# Substitutions in a minibinder against a Gemmatimonas HEAT repeat protein

The starting design was a helical minibinder of 73 residues, for which modelling found no reliable position on the target. That target was a HEAT repeat domain-containing protein from Gemmatimonas, and the sequence used may represent just one domain.

Target sequence: MSVEEWRVFSKGSAIKRTKRRGFLRNVAVALGNAGDPASVPALTSALSDEEPLVRGHAAWAPGRIATSASLDAPRARASVEPVPAVLDEIAAAVSGATGSSPPNRK

Starting design: SEEDLEELEAFIQEFKKEIREAKRKGKKPTVSEVKKNASKKSKKFMKRIGGDEDEEKTLIRFVAKIAEFILRR

A model of the two together, with the target as the first chain:
Amino acid sequence: MSVEEWRVFSKGSAIKRTKRRGFLRNVAVALGNAGDPASVPALTSALSDEEPLVRGHAAWAPGRIATSASLDAPRARASVEPVPAVLDEIAAAVSGATGSSPPNRK
Amino acid sequence: SEEDLEELEAFIQEFKKEIREAKRKGKKPTVSEVKKNASKKSKKFMKRIGGDEDEEKTLIRFVAKIAEFILRR
Repeated sequence: MSVEEWRVFSKGSAIKRTKRRGFLRNVAVALGNAGDPASVPALTSALSDEEPLVRGHAAWAPGRIATSASLDAPRARASVEPVPAVLDEIAAAVSGATGSSPPNRK
Repeated sequence: SEEDLEELEAFIQEFKKEIREAKRKGKKPTVSEVKKNASKKSKKFMKRIGGDEDEEKTLIRFVAKIAEFILRR
């Protein structure tokens, strides 16, 4: 299940990793565009994903929903998040500065 | 792809609409029944767009969480 296991299974795993994170990013975008608080539990799960692309979109989407409850999980994630781009998305969501467009990949 | 994203958005919206309509009509399905239906619908959707088994499992997990939220409210 770990990121290290993905690295060990390199070539076929690289294709699957790209498809997986792209699909999960799309799910997060769809949930954020809907703006529906019903999506919060799913987005909360994605905030601890192994891929920073997924985590960043999972922070963006709660910012689009913009309820007090939707922002609880992004706030909690900020204390342990190592990737600056993800921290930027969390900060934008919490401060009400979330853009209407999903973040770009980095 | 953009087409896959649009289809995914439509699928999620239709799924949420179905659950909310059932709840509004006083037909309160159990969380277990809705999760089972979510699994079936997600499998059909993924087959239609050519998604793999890992993507399918991921979608089922997300849709099930959405269903739980709607039913518990």

All structures and effects described here were computed, not measured, with outcomes drawn from comparisons of predicted interfaces. Each candidate was made from the running best and judged against it.

## 1. L8F and R20Q

The candidate combining L8F and R20Q was expected to be a weaker binder than the starting design. These substitutions enlarged a hydrophobic side chain and removed a positive charge in the binder's first helix. Neither design docked reliably, so contacts could not explain the difference, and the starting design was retained.

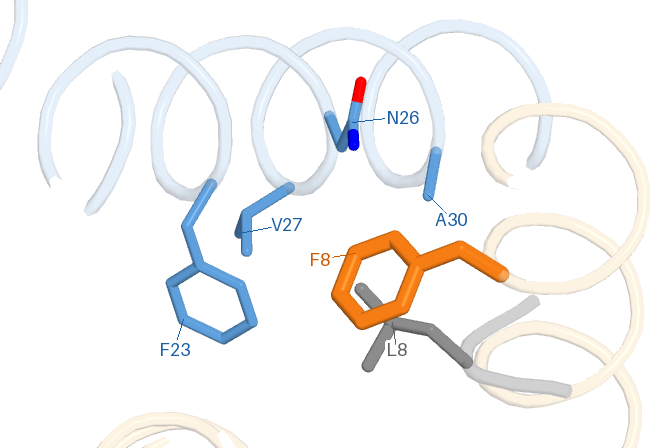
Close-up of L8F near target F23, N26, V27 and A30, with the old side chain in gray, the new one in orange and target residues in blue. Throughout, dashed lines are the polar contacts of just the one model drawn; the description keeps to bonds found in a majority of the models.

## 2. E55M and F69A

With E55M and F69A, both in the third helix, the design was expected to be a far stronger binder. It now adopted a defined pose, with M55 against target K19, R20 and F23, and A69 against target A38 and P41.

Methionine can nestle between an aromatic ring and the nonpolar stems of lysine and arginine, while alanine may have allowed a close approach that phenylalanine obstructed. Their separate contributions were unknown. Both were carried forward in the new running best.

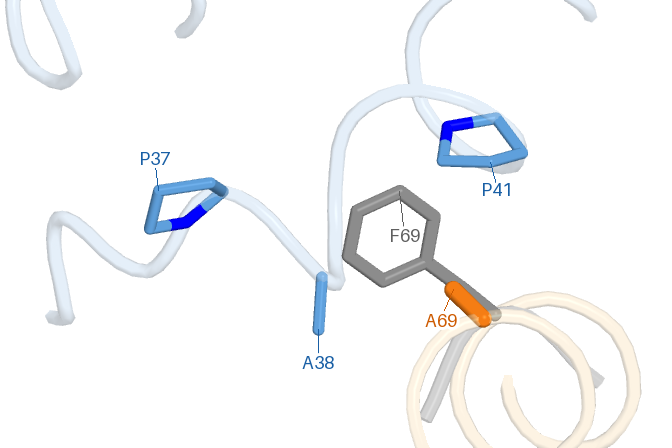
Close-up of F69A with target P37, A38 and P41.

## 3. E9N

E9N, in the first helix, was expected to make a far weaker binder. The glutamate had rested on target A30 and hydrogen-bonded to target N33, whereas asparagine only grazed A30, probably being too short to keep the bond. Binder F62 gained target L31, but binder L5, I49 and M55 lost target A30, F23 and K19, respectively. The substitution was dropped.

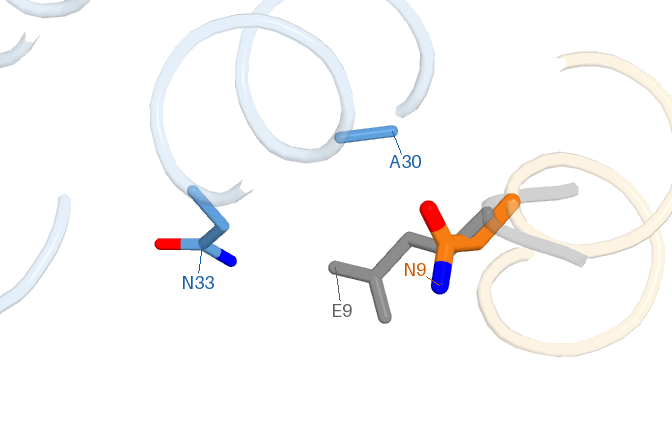
Close-up of E9N with target A30 and N33.

## 4. K16L and K65V

A weaker binder was expected from K16L together with K65V. In the first helix, leucine gave up the lysine's salt bridge to target D36 and merely brushed target A34. In the third, the shorter valine kept target P41 but lost A42.

Binder Q13 and I66 found new contacts, while binder L5 lost target A30 and binder F62 lost target A46. This candidate alone could not show whether lost charge or lost reach mattered more, and neither substitution was kept.

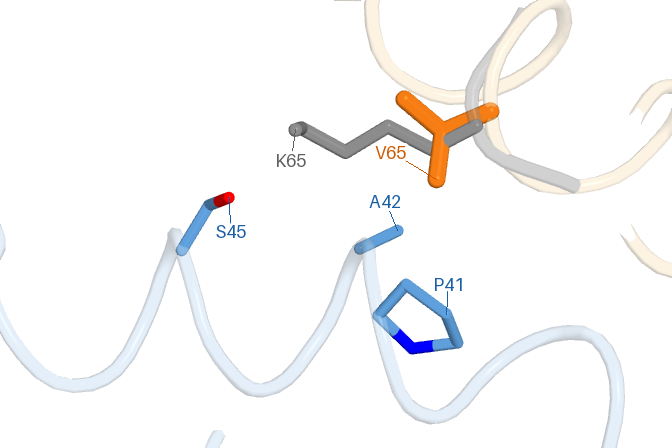
Close-up of K65V with target P41, A42 and S45.

## 5. D52S and L59P

The pairing of D52S and L59P was expected to give a far weaker binder. Binder D52, in a loop, had only skimmed target K16, while L59, in the third helix, had lain against target F23. The candidate no longer docked reliably and was discarded. Proline cannot donate a backbone hydrogen bond and tends to disrupt helices, making it the likelier cause, although it was not tested alone.

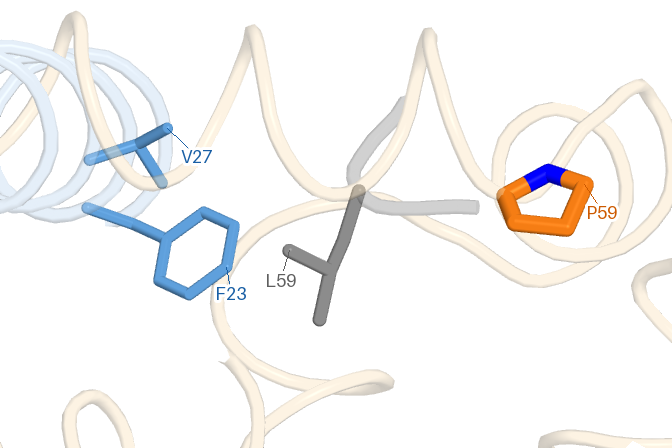
Close-up of L59P with target F23 and V27, the variant being laid onto the earlier design's pose.

## 6. L5Q and L8F

Introducing L5Q and L8F into the first helix produced a candidate expected to be a far weaker binder. L5 had covered target N26, V29 and A30, and L8 had sat among target F23, N26, V27 and A30. With both replaced, no dependable pose remained. A polar amide and a bulky ring may each have fitted this largely nonpolar surface poorly, and the leucines were retained.

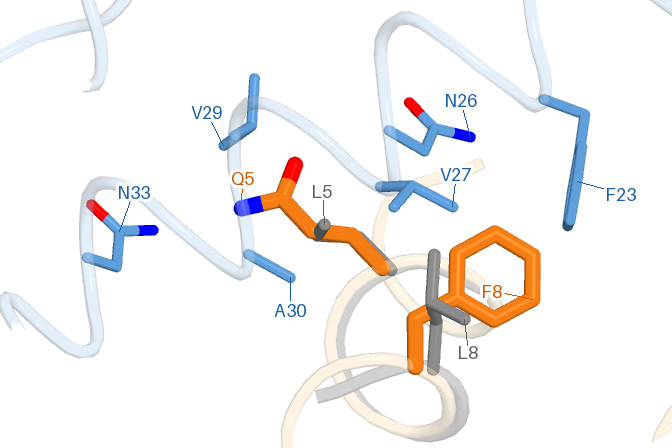
Close-up of L8F and L5Q with target F23, N26, V27, V29, A30 and N33.

## 7. F62Y

F62Y alone was expected to yield a stronger binder. This third-helix ring kept its contacts with target V27, A42 and A46 and now also reached target S45. Elsewhere, binder D54 formed a salt bridge with target R20, and binder I66 met target A42.

The added hydroxyl may have suited the polar edge of the patch and helped seat the helix, although no hydrogen bond from it was identified. This candidate became the running best.

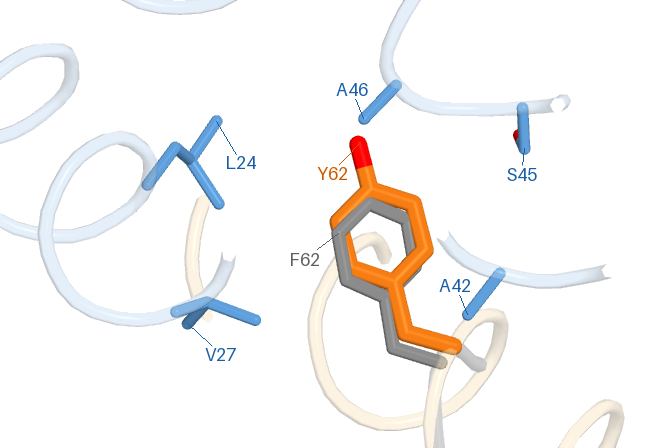
Close-up of F62Y with target L24, V27, A42, S45 and A46.

## 8. Y62F and A69P

The candidate carrying Y62F and A69P was expected to be a far weaker binder. The restored phenylalanine touched target L24 instead of S45, while proline kept the alanine's contacts with target A38 and P41. Binder D54 and M55 both lost target R20, and binder I66 lost target A42.

Reversing the tyrosine's earlier gain probably explained part of the decline, and proline may have added to it by distorting the third helix. Neither substitution was adopted.

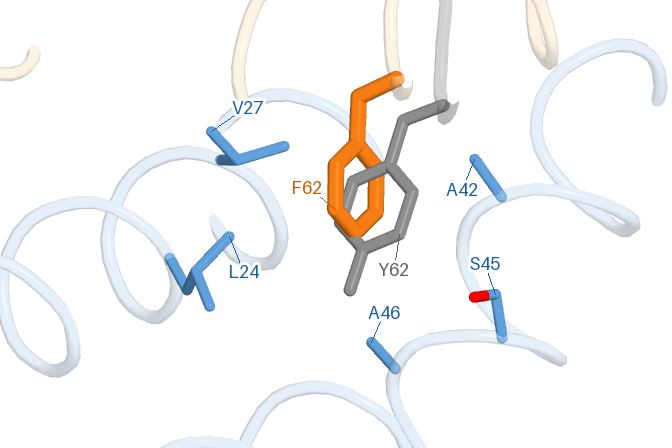
Close-up of Y62F with target L24, V27, A42, S45 and A46.

## 9. R61Q and I70W

R61Q and I70W, both in the third helix, were together expected to make a weaker binder. Glutamine lost the arginine's marginal contact with target S45. Tryptophan kept the isoleucine's contact with target A38 and also leaned on and hydrogen-bonded to target D36.

Although binder I66 gained target A38, binder Y62 lost target S45, and the salt bridges from binder R20 to target D36 and from binder D54 to target R20 disappeared. The large indole may have won its contacts at the expense of others. The pair was set aside.

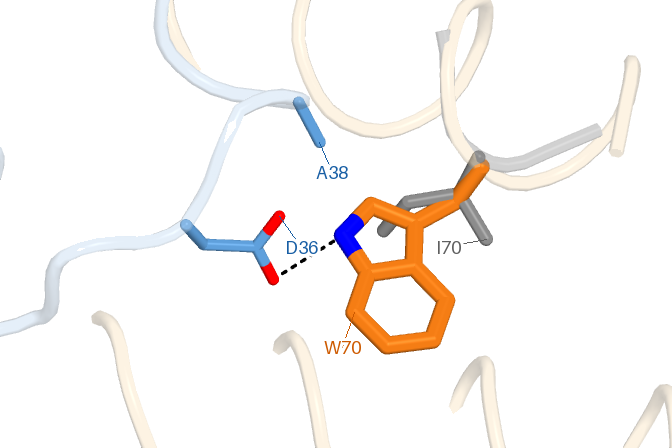
Close-up of I70W with target D36 and A38.

## 10. D4M and K65M

A stronger binder was expected when D4M was combined with K65M. In the first helix, aspartate had scarcely reached target N26, whereas methionine lay against both N26 and F23. In the third, methionine retained the lysine's contacts with target P41, A42 and S45, though binder Y62 lost S45.

Both substitutions replaced a charge with a flexible nonpolar chain, which plausibly suited these uncharged surfaces. Credit could not be divided between them, and both entered the running best.

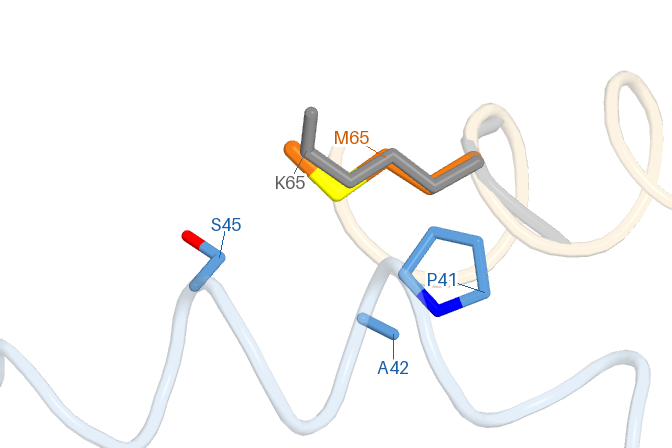
Close-up of K65M with target P41, A42 and S45.

## 11. E9N and R73N

With E9N and R73N, the design was expected to be a weaker binder. N9 still rested on target A30 but lacked the hydrogen bond to target N33. At the binder's C terminus, N73 lost the arginine's faint contact with target P37 and A38. The earlier E9N result pointed to position 9 as the more probable cause, and the running best stood.

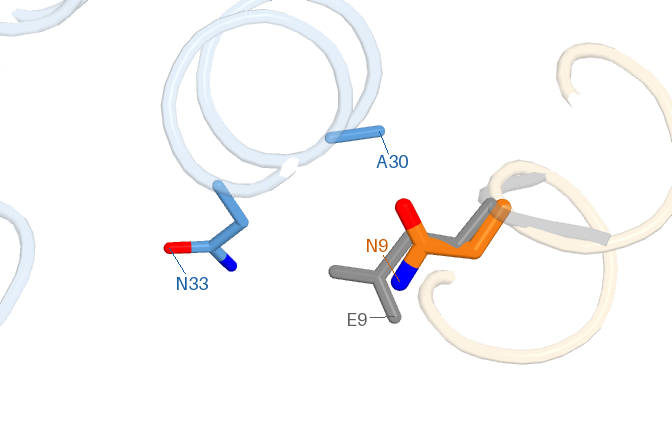
Close-up of E9N with target A30 and N33.

## 12. L5Q

On its own, L5Q was expected to give a weaker binder. Glutamine stayed against target N26 and V29 and added a hydrogen bond to the N26 backbone, but it lost target A30. That bond apparently did not repay the loss of leucine's hydrophobic fit, so L5 was kept.

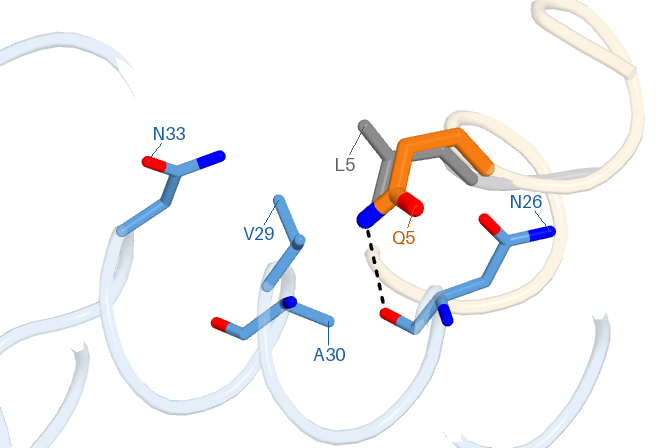
Close-up of L5Q with target N26, V29, A30 and N33.

## 13. E9N

Applied alone to the current running best, E9N was expected to produce a weaker binder. The hydrogen bond to target N33 vanished and contact with target A30 became marginal, while binder Y62 regained target S45. The penalty was milder than in candidate 3, perhaps because the rest of the interface had since improved. Glutamate was retained.

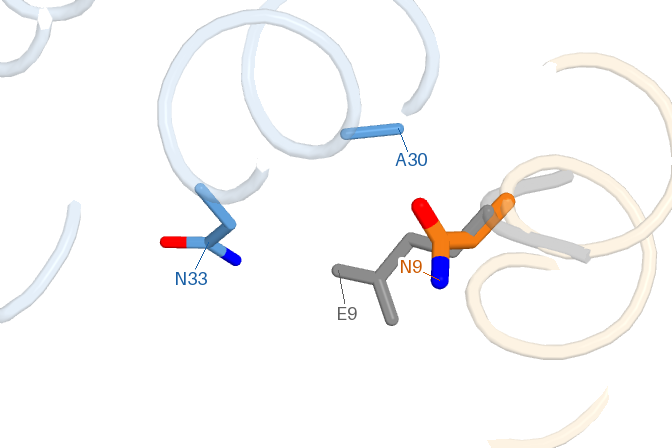
Close-up of E9N with target A30 and N33.

## 14. A22M and V63T

The candidate with A22M and V63T was expected to be about as strong a binder as the running best. Neither position, in the first and third helices respectively, made lasting contact with the target before or after substitution. This probably explained the tolerance, and neither change was carried forward.

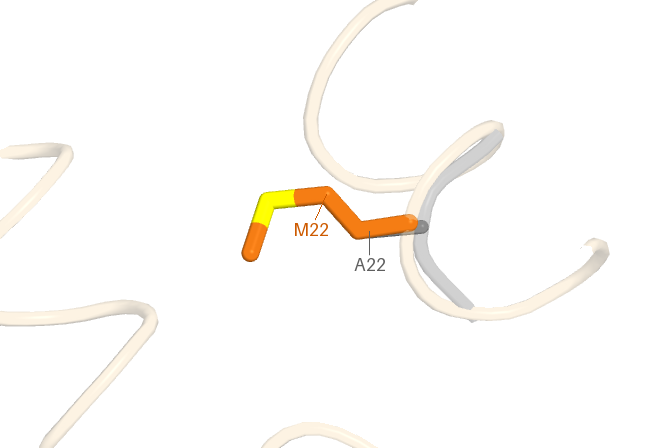
Close-up of A22M, with no target residue close enough to be drawn.

## 15. L5H

L5H was expected to result in a far weaker binder. Histidine kept only target V29, giving up the leucine's contacts with target N26 and A30. Its rigid, polar ring seemed to fit this surface even less well than the flexible glutamine had, and leucine remained.

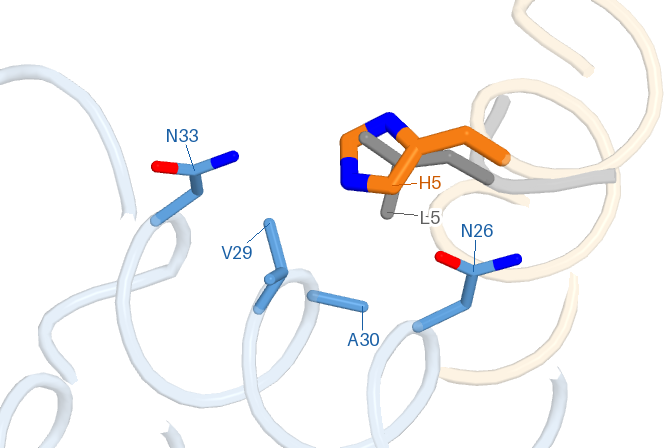
Close-up of L5H with target N26, V29, A30 and N33.

## 16. K16L

K16L alone left the expected binding strength essentially unchanged, and it was not adopted. The salt bridge to target D36 gave way to a simple side-chain contact with it, and binder I66 gained target S39.

The lysine's charge thus appeared dispensable, possibly because binder R20 also paired with D36 in the running best. This suggested that K65V had been the costlier substitution in candidate 4, although the backgrounds differed.

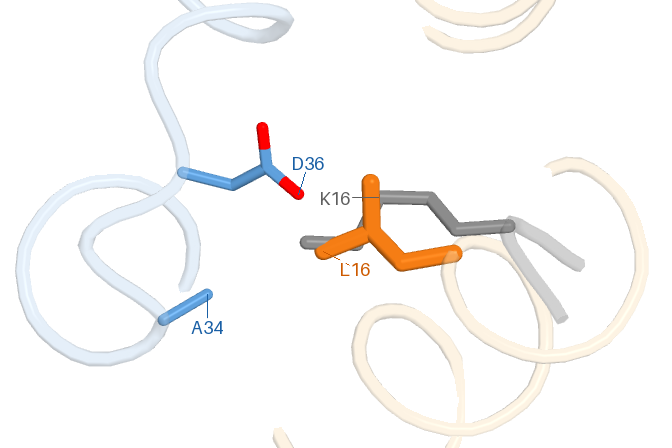
Close-up of K16L with target A34 and D36.

## 17. E9N and L71I

Combining E9N with L71I gave a candidate expected to be a weaker binder. Asparagine again lost target N33 and only grazed target A30, while position 71, in the third helix, stayed clear of the target with either side chain. E9N alone had given a similar result and probably accounted for this one. Neither substitution was kept.

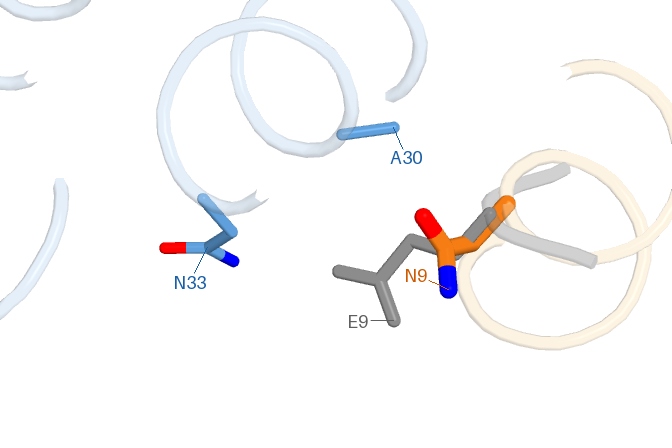
Close-up of E9N with target A30 and N33.

## The best design and the target's preferences

Candidate 10 was the best overall, carrying D4M, E55M, F62Y, K65M and F69A. It had a confidently predicted interface and was expected to be a far stronger binder than the starting design.

Final design: SEEMLEELEAFIQEFKKEIREAKRKGKKPTVSEVKKNASKKSKKFMKRIGGDEDMEKTLIRYVAMIAEAILRR

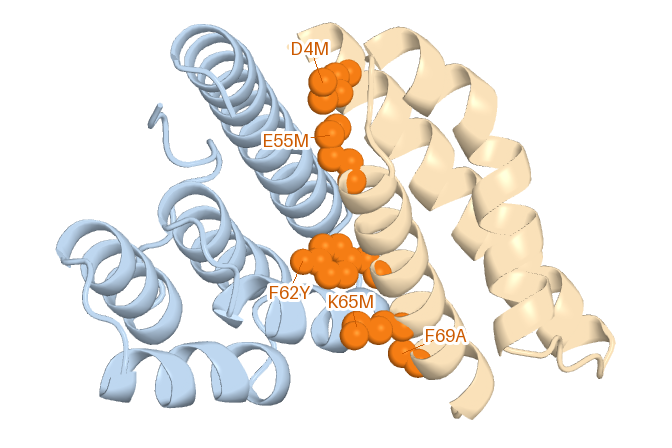
The final complex, with the target in pale blue, the binder in pale orange and side chains that differ from the start as orange spheres.

The predictions favored broad hydrophobic coverage of the target's helical surface. Binder M4, L8, M46, I49, M55 and L59 surrounded target F23, and binder L5 covered target N26, V29 and A30. The third helix spanned the patch from target A38 to A46, where the favored combination was tyrosine at binder position 62, methionine at 65 and a small alanine at 69. Of these three, only the tyrosine's benefit was isolated.

Among polar contacts, the best supported was the hydrogen bond from binder E9 to target N33, which appeared to need glutamate's reach. Binder D54 and R20 formed salt bridges with target R20 and D36, respectively, but were never changed alone, and the bridge from binder K16 proved replaceable in the model.

The predictions argued against polar side chains at binder position 5 and asparagine at 9. Less certainly, because these were tested only in pairs, they also disfavored large aromatics at 8, 69 and 70, a short side chain at 65, and proline in the third helix.